The target is the POLO box domain of human serine/threonine-protein kinase PLK1.

Target sequence: WVSKWVDYSDKYGLGYQLCDNSVGVLFNDSTRLILYNDGDSLQYIERDGTESYLTVSSHPNSLMKKITLLKYFRNYMSE

Starting nanobody, numbered sequentially along the chain: EVQLVESGGGVVQPGRSLRLSCAASGFSIEFYEMHWVRQAPGKGLEWIGNIGILGGTDYNPSLKSLVTISRDDSTNTLYLQMNSLRAEDTAIYYCARLKGITPPGYRDYDYWGKGTLVTVSS

Predicted structure:
């Protein structure tokens, strides 16, 4: 279940942290990016529900901005 | 080394338009929120607006119809377009990089440019 969250929906989306320390962002375009508690495993969920499994170390360049935002959300919530 | 260098300031007549540039080095501008801020003579800092990582812009409501912020990833350059300039728009214009993403109303800038002077005078 969600232990922390931050609302940046005016520009980016809603960030959340689960009790297992995984982190997610629900972006304003209805896509979702989840970083698992290993700090590297990612799940990207498209608007239609299509799931892609990636890593921070190996990802499509097209997701680089969203991965960067997820890291910013995580850093903000860990403060 | 992170640097921000504003240019394009000068003396302009009222009613004219002006585009300011902010050349960034030492980082990729597309992965940061970038802001424009100005300071009129004898006044405090006035926030103009920003462009976010995903390209969304946000503006000071009093300036919203007069300004446009854009960026060019290929040149790593931030722009401020100002229209219908008035004498009260005379100021030093700064670009600034936001540290991460912060809640609205809390703007923590880690790098600033040295500013470019815009003088609106007939």
């Amino acid at each position: 279940w969600v232990s922390k969250w931050v609302d940046y929906s005016d520009k980016y989306g809603l960030g959340y942290q689960l009790c297992d320390n995984s982190v997610g962002v629900l972006f304003n375009d209805s896509t979702r990016l989840i970083l698992y508690n290993d700090g590297d495993s990612l799940q990207y969920i498209e608007r239609d529900g299509t799931e892609s499994y990636l890593t921070v170390s190996s990802h499509p360049n097209s997701l680089m901005k969203k991965i960067t935002l997820l890291k910013y959300f995580r850093n903000y919530m860990s403060e | 080394e992170v640097q921000l260098v504003e240019s394009g300031g000068g003396v302009v007549q009222p009613g004219r338009s002006l585009r300011l540039s902010c050349a960034a080095s030492g980082f990729s501008i597309e992965f940061y929120e970038m802001h424009w801020v100005r300071q009129a003579p004898g006044k405090g800092l006035e926030w103009i607006g920003n462009i976010g990582i995903l390209g969304g812009t946000d503006y000071n409501p009093s300036l919203k119809s007069l300004v446009t912020i854009s960026r060019d990833d290929s040149t790593n350059t931030l722009y401020l377009q100002m229209n219908s300039l008035r004498a009260e728009d005379t100021a030093i214009y700064y670009c600034a990089r936001l540290k991460g993403i912060t809640p609205p109303g809390y703007r923590d800038y880690d790098y600033w440019g040295k500013g470019t002077l815009v003088t609106v005078s007939s």

All structures and binding outcomes described here are computed predictions, not measurements.

When T102R is applied to the binder's CDR3, predicted binding stays about the same as in the starting design. The threonine makes a backbone hydrogen bond to target Y8, whereas the arginine only grazes target Y8, Y76 and E79. The longer, charged side chain appears to find no firm partner in this setting, and the starting design is retained.

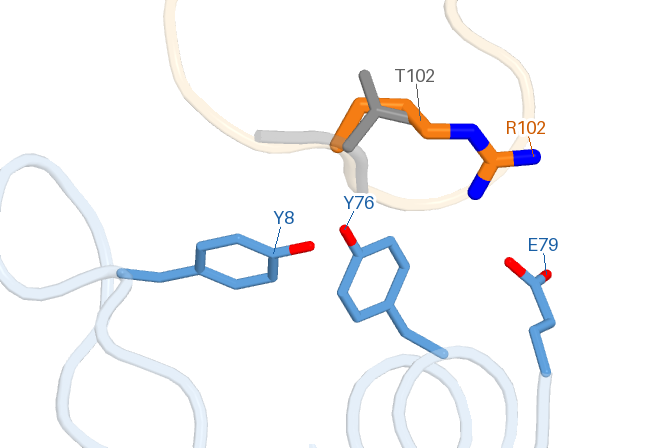
T102R beside target Y8, Y76 and E79, with the old side chain in gray, the new one in orange and target residues in blue. Each close-up shows one of several predicted models, with close polar atoms joined by dashes; the discussion ignores those that don't recur across predictions.

The next candidate combines G100V, I101Y and T102M in CDR3, and its predicted affinity worsens. In the starting design, binder I101 nestles among target Y8, Y12, Y72 and F73, while binder G100 skims target Y72. The candidate cannot be placed reliably on the target, so its contacts are unknown. Three adjacent enlargements may crowd this aromatic cluster, but none can be blamed individually.

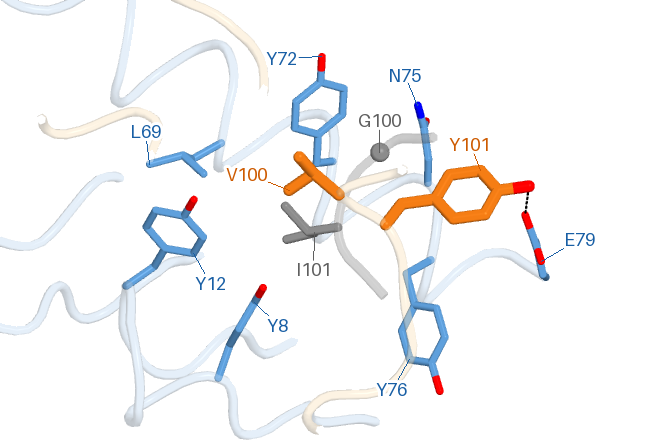
I101Y and G100V with target residues including Y8, Y12, Y72 and Y76.

Compared with the starting design, a candidate carrying E30D and F31Y in CDR1 and I101F in CDR3 is predicted to bind less well. Aspartate at binder position 30 still touches target K65 but loses the salt bridge, plausibly because it is one methylene shorter than glutamate. Binder residue 31 gives up contact with target T68, and residue 101 with target Y12. Each replacement looks conservative, yet each sheds an interaction.

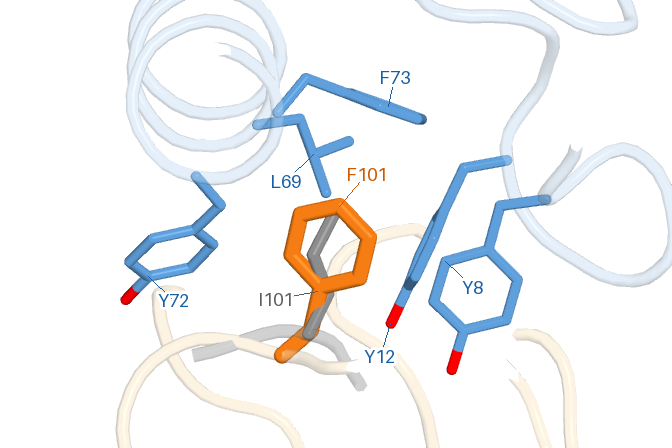
I101F among target Y8, Y12, L69, Y72 and F73.

Once Y32H, G52D and T102S are introduced, one in each CDR, the binder is expected to hold neither more nor less tightly. Binder H32 turns a marginal contact with target Y72 into a hydrogen bond, D52 settles against target Y12, and S102 preserves the backbone bond to target Y8. Target K11 gains a salt bridge with binder E33 but loses hydrogen bonds from binder N50 and G56. These exchanges may cancel, and the starting design stays.

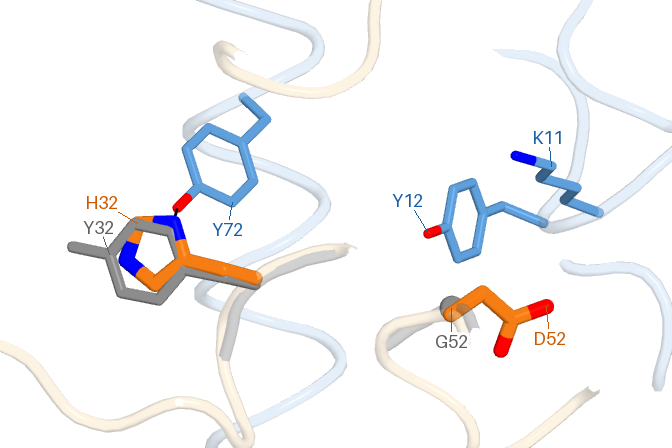
G52D and Y32H with target K11, Y12 and Y72.

Together, I53L and D58S in CDR2 and G105P in CDR3 render the nanobody a stronger predicted binder. Leucine, which branches farther from the backbone than isoleucine, keeps the backbone bond to target Y12 and the contacts with L69 and Y72 on the target helix. It also lies against target Y12 and T68, and trades packing with target K65 for a backbone hydrogen bond. Binder S58 hydrogen-bonds to target K11, which the aspartate scarcely reaches. Position 105 makes no lasting contact before or after, though proline may stiffen the loop. The credit cannot be divided, and all three replacements pass into the best design so far.

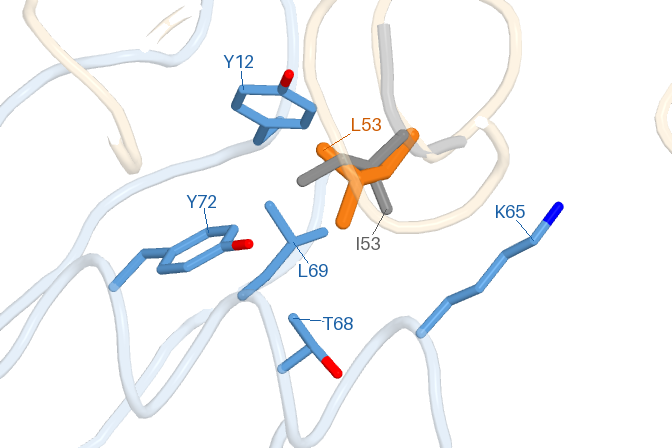
I53L with target Y12, K65, T68, L69 and Y72.

When T102R is applied to this new design, binding should remain about the same. The threonine here only brushes target Y8 and Y76. Arginine makes a backbone hydrogen bond to the former, lies along the latter and forms a salt bridge with target E79, while binder P104 loses contact with target Y8. The cost of ordering and desolvating a flexible, charged side chain may offset the additions. The replacement is not kept.

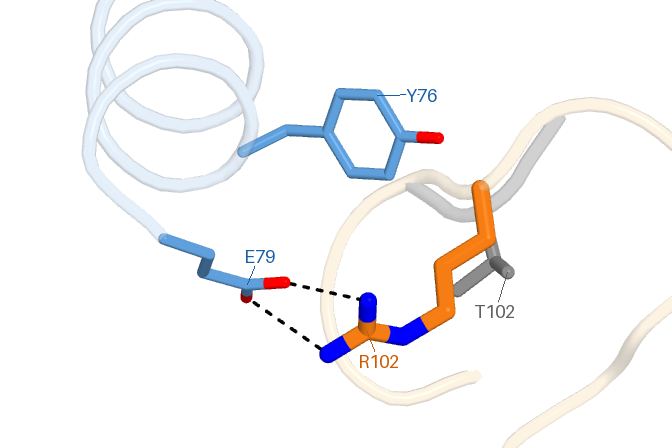
T102R with target Y76 and E79.

Another candidate pairs E33W in CDR1 with I101V in CDR3, and predicted affinity falls sharply. In the best design so far, binder E33 hydrogen-bonds to target Y8 and Y12, and binder I101 touches both rings. Tryptophan cannot reproduce the carboxylate's bonds, and valine offers less nonpolar surface. Either could matter, but no dependable bound arrangement emerges to show how.

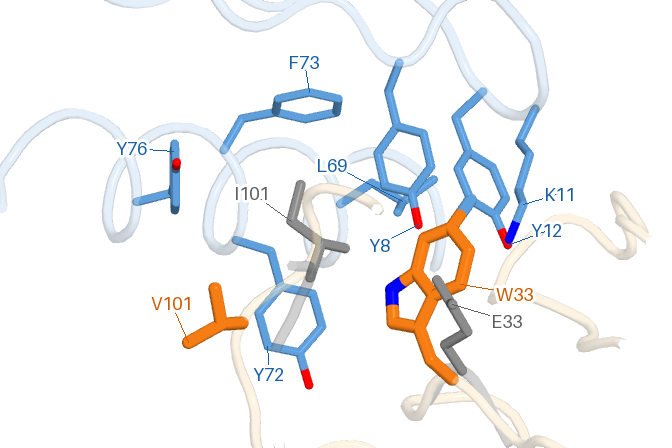
E33W and I101V with target residues including Y8, K11, Y12, Y72 and F73.

Against the best design so far, G56K in CDR2 combined with T102R is predicted to be roughly equivalent. The lysine retains glycine's backbone bond to target K11, rests against that residue and adds a hydrogen bond to the backbone of target D10. The arginine again engages target Y8, Y76 and E79. The richer contacts bring no clear computed benefit, and the pair is set aside.

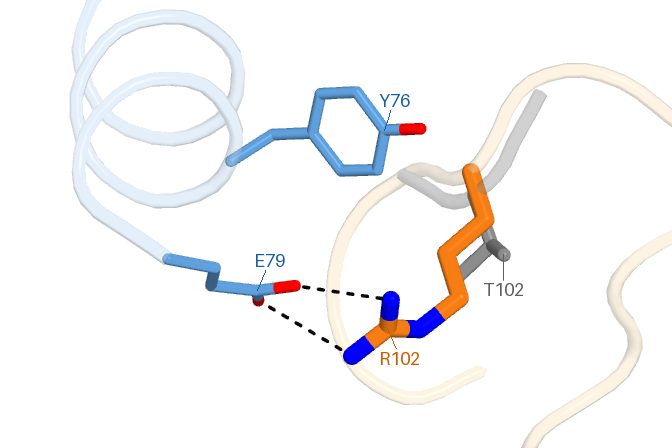
T102R, from the candidate that also carries G56K, with target Y76 and E79.

With P104Y introduced in CDR3, the nanobody is modelled as neither a tighter nor a weaker binder. The proline leans on target Y8, whereas the tyrosine meets target Y76. Binder T102 regains its backbone bond to target Y8, but binder G56 loses its bond to target K11 and binder I101 parts from target Y12. Contacts seem merely to be redistributed, and the proline stays.

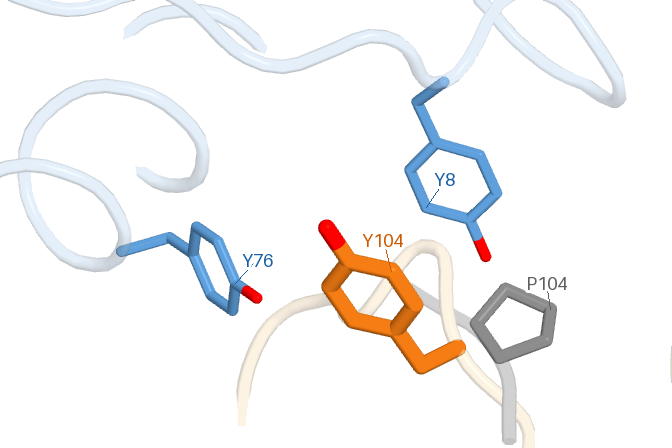
P104Y with target Y8 and Y76.

G100W in CDR3 makes predicted binding far weaker. Glycine hardly meets target Y72, while the indole presses against both Y72 and N75 of the target. At the same time, binder L53 loses its packing with target Y12 and Y72. A reasonable inference is that bulk at position 100 wins local contact at the expense of the fit of CDR2.

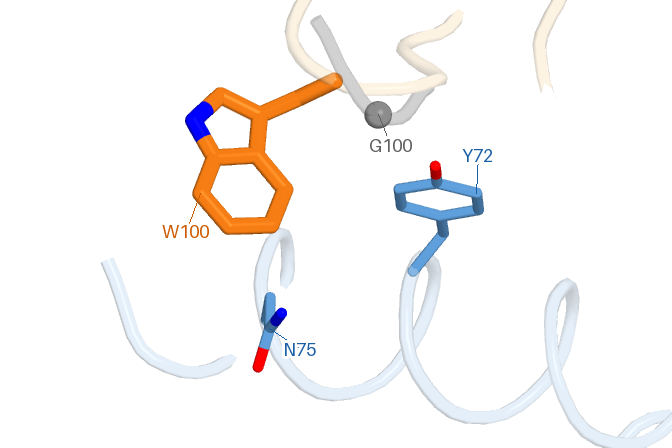
G100W with target Y72 and N75.

When E33F, S58Y and P103T are applied across the three CDRs, binding is expected to weaken greatly. The original binder residues all have partners: E33 hydrogen-bonds to target Y8 and Y12, S58 to target K11, and P103 rests on target Y76. The new complex is too uncertain to interpret. Both candidates with an aromatic residue at position 33 fare badly, which suggests a need for the glutamate, although neither tests it alone.

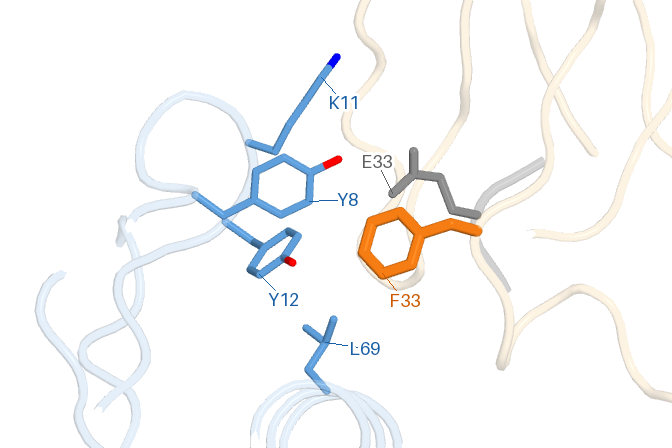
E33F with target Y8, K11, Y12 and L69.

The next replacement is G52D alone, in CDR2, and predicted affinity worsens. Where glycine only skirts target K11 and Y12, aspartate contacts both and forms a salt bridge with the lysine. However, neighboring binder L53 loses its backbone bond and packing with target Y12, and binder G56 loses its bond to target K11. The side chain appears to unsettle the loop. The earlier, neutral candidate containing G52D has isoleucine at 53 and other differences, so the cost may depend on context.

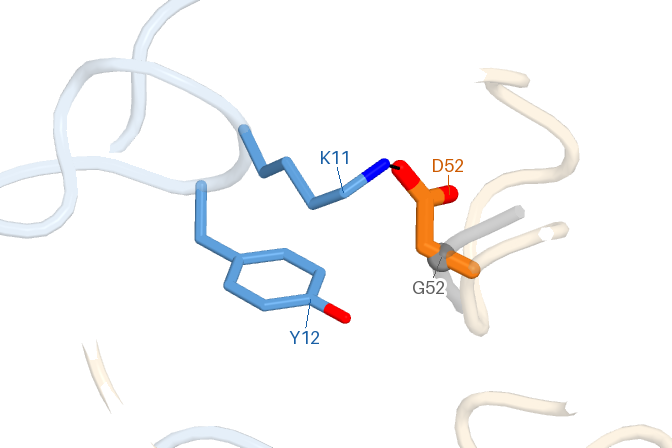
G52D with target K11 and Y12.

Relative to the best design so far, T102R and P104Y together are predicted to bind slightly better. Arginine replaces the threonine's glancing contacts with a backbone bond to target Y8, packing against target Y76 and a salt bridge to target E79. Binder residue 104 leaves target Y8 and only just reaches target Y76, and binder I101 loses contact with target Y12. Each replacement is neutral alone, so the small gain seems to need both, for reasons the contacts leave unclear. Both are carried forward.

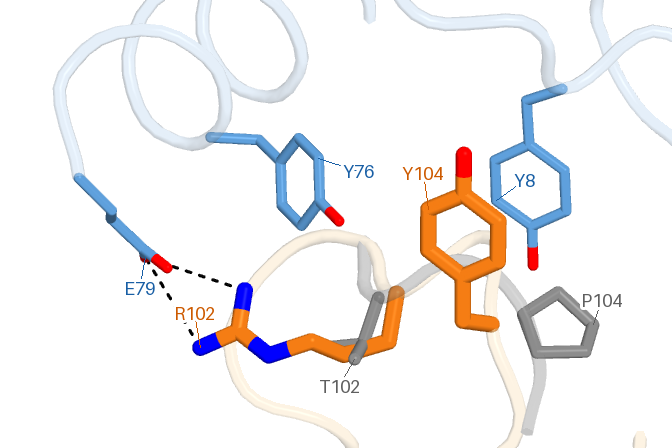
T102R and P104Y with target Y8, Y76 and E79.

Once G52Y and L53V enter CDR2 and R102Q enters CDR3, the nanobody becomes a much weaker predicted binder. The tyrosine adds bulk against target K11 and Y12, while the shorter valine lacks leucine's contacts with target T68 and Y72. Glutamine keeps the backbone bond to target Y8 but loses target Y76 and E79. Hydrogen bonds also vanish between binder E33 and target Y8, and from binder N50 and G56 to target K11. The losses are widespread and cannot be assigned to one replacement.

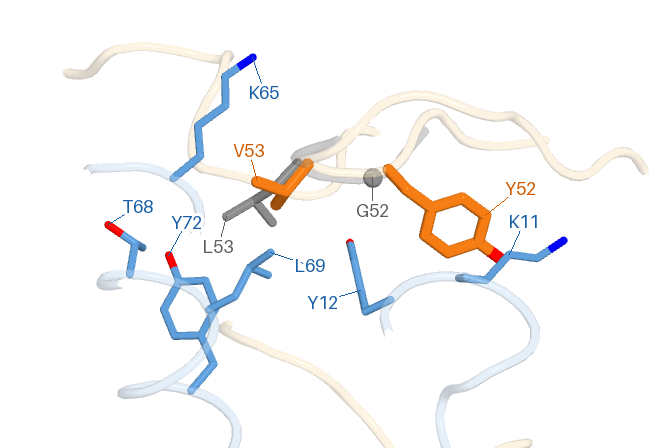
L53V and G52Y with target K11, Y12, K65, T68, L69 and Y72.

G56K on its own renders the binder far less able to hold the target, according to the prediction. As before, the lysine keeps the backbone bond to target K11, lies against it and bonds to the backbone of target D10. Binder I101 even regains contact with target Y12. These contacts do not explain the drop. Repulsion between the two lysines is not a sufficient answer either, since the earlier candidate tolerates the same pairing.

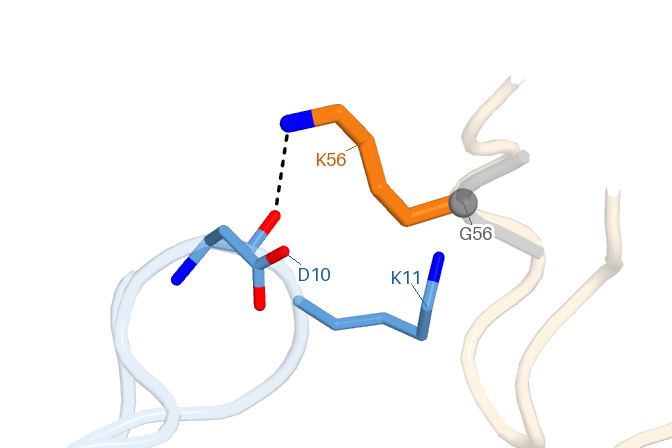
G56K with target D10 and K11.

When L98A is applied near the base of CDR3, binding is predicted to strengthen. Neither leucine nor alanine has a persistent contact with the target, and binder G56 loses its backbone bond to target K11, so direct contacts do not account for the gain. The smaller side chain may let CDR3 settle more favorably, though this is conjecture. The replacement is kept.

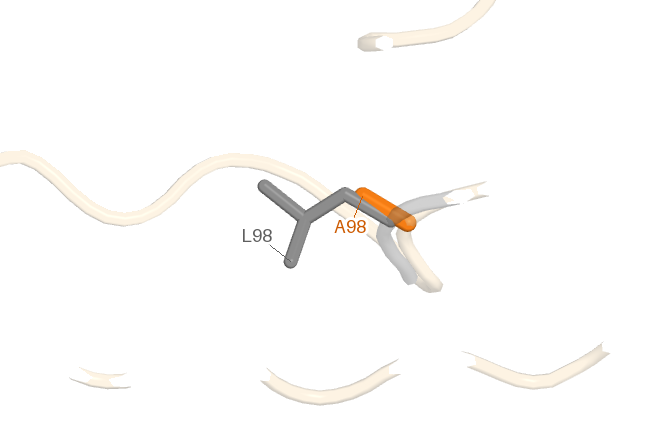
L98A in the binder, with no target residue near enough to be drawn.

The best design overall carries I53L, D58S, L98A, T102R, P104Y and G105P. It is predicted to bind far better than the starting nanobody, and its interface is modelled with confidence.

Final sequence: EVQLVESGGGVVQPGRSLRLSCAASGFSIEFYEMHWVRQAPGKGLEWIGNIGLLGGTSYNPSLKSLVTISRDDSTNTLYLQMNSLRAEDTAIYYCARAKGIRPYPYRDYDYWGKGTLVTVSS

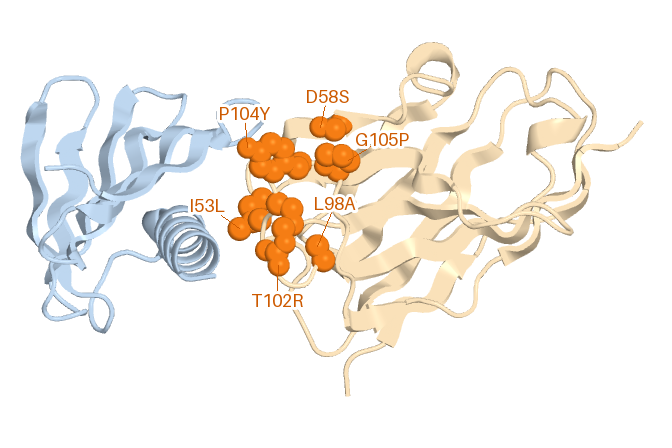
The whole final complex, with the target in pale blue, the binder in pale orange and side chains that differ from the start as orange spheres.

For this target, the predictions favor nonpolar side chains fitted to its helix and aromatic cluster. Binder F31 covers target M64, K65 and T68, and leucines at binder positions 53 and 54 span target Y12 and the helix around L69. In CDR3, I101 meets target Y8, Y72 and F73, and P103 meets target V6, Y8 and Y76.

Polar groups of suitable reach complete the favored interface. Binder E33 hydrogen-bonds to target Y8 and Y12, and binder E30 and framework D73 form salt bridges with target K65. The small, neutral binder residues N50 and S58 bond to target K11, with the serine also reaching target D10. Binder R102 pairs with target E79, although its slight predicted benefit appears only alongside binder Y104. Away from direct contact, alanine is preferred to leucine at binder position 98.

The predictions argue for keeping glycine at binder positions 52, 56 and 100, where larger residues can add contacts and still lower computed affinity. Less directly, because the evidence comes from combined replacements, they discourage aromatic residues at 33, shorter side chains at 30 and 53, and exchanging I101 for valine or an aromatic residue.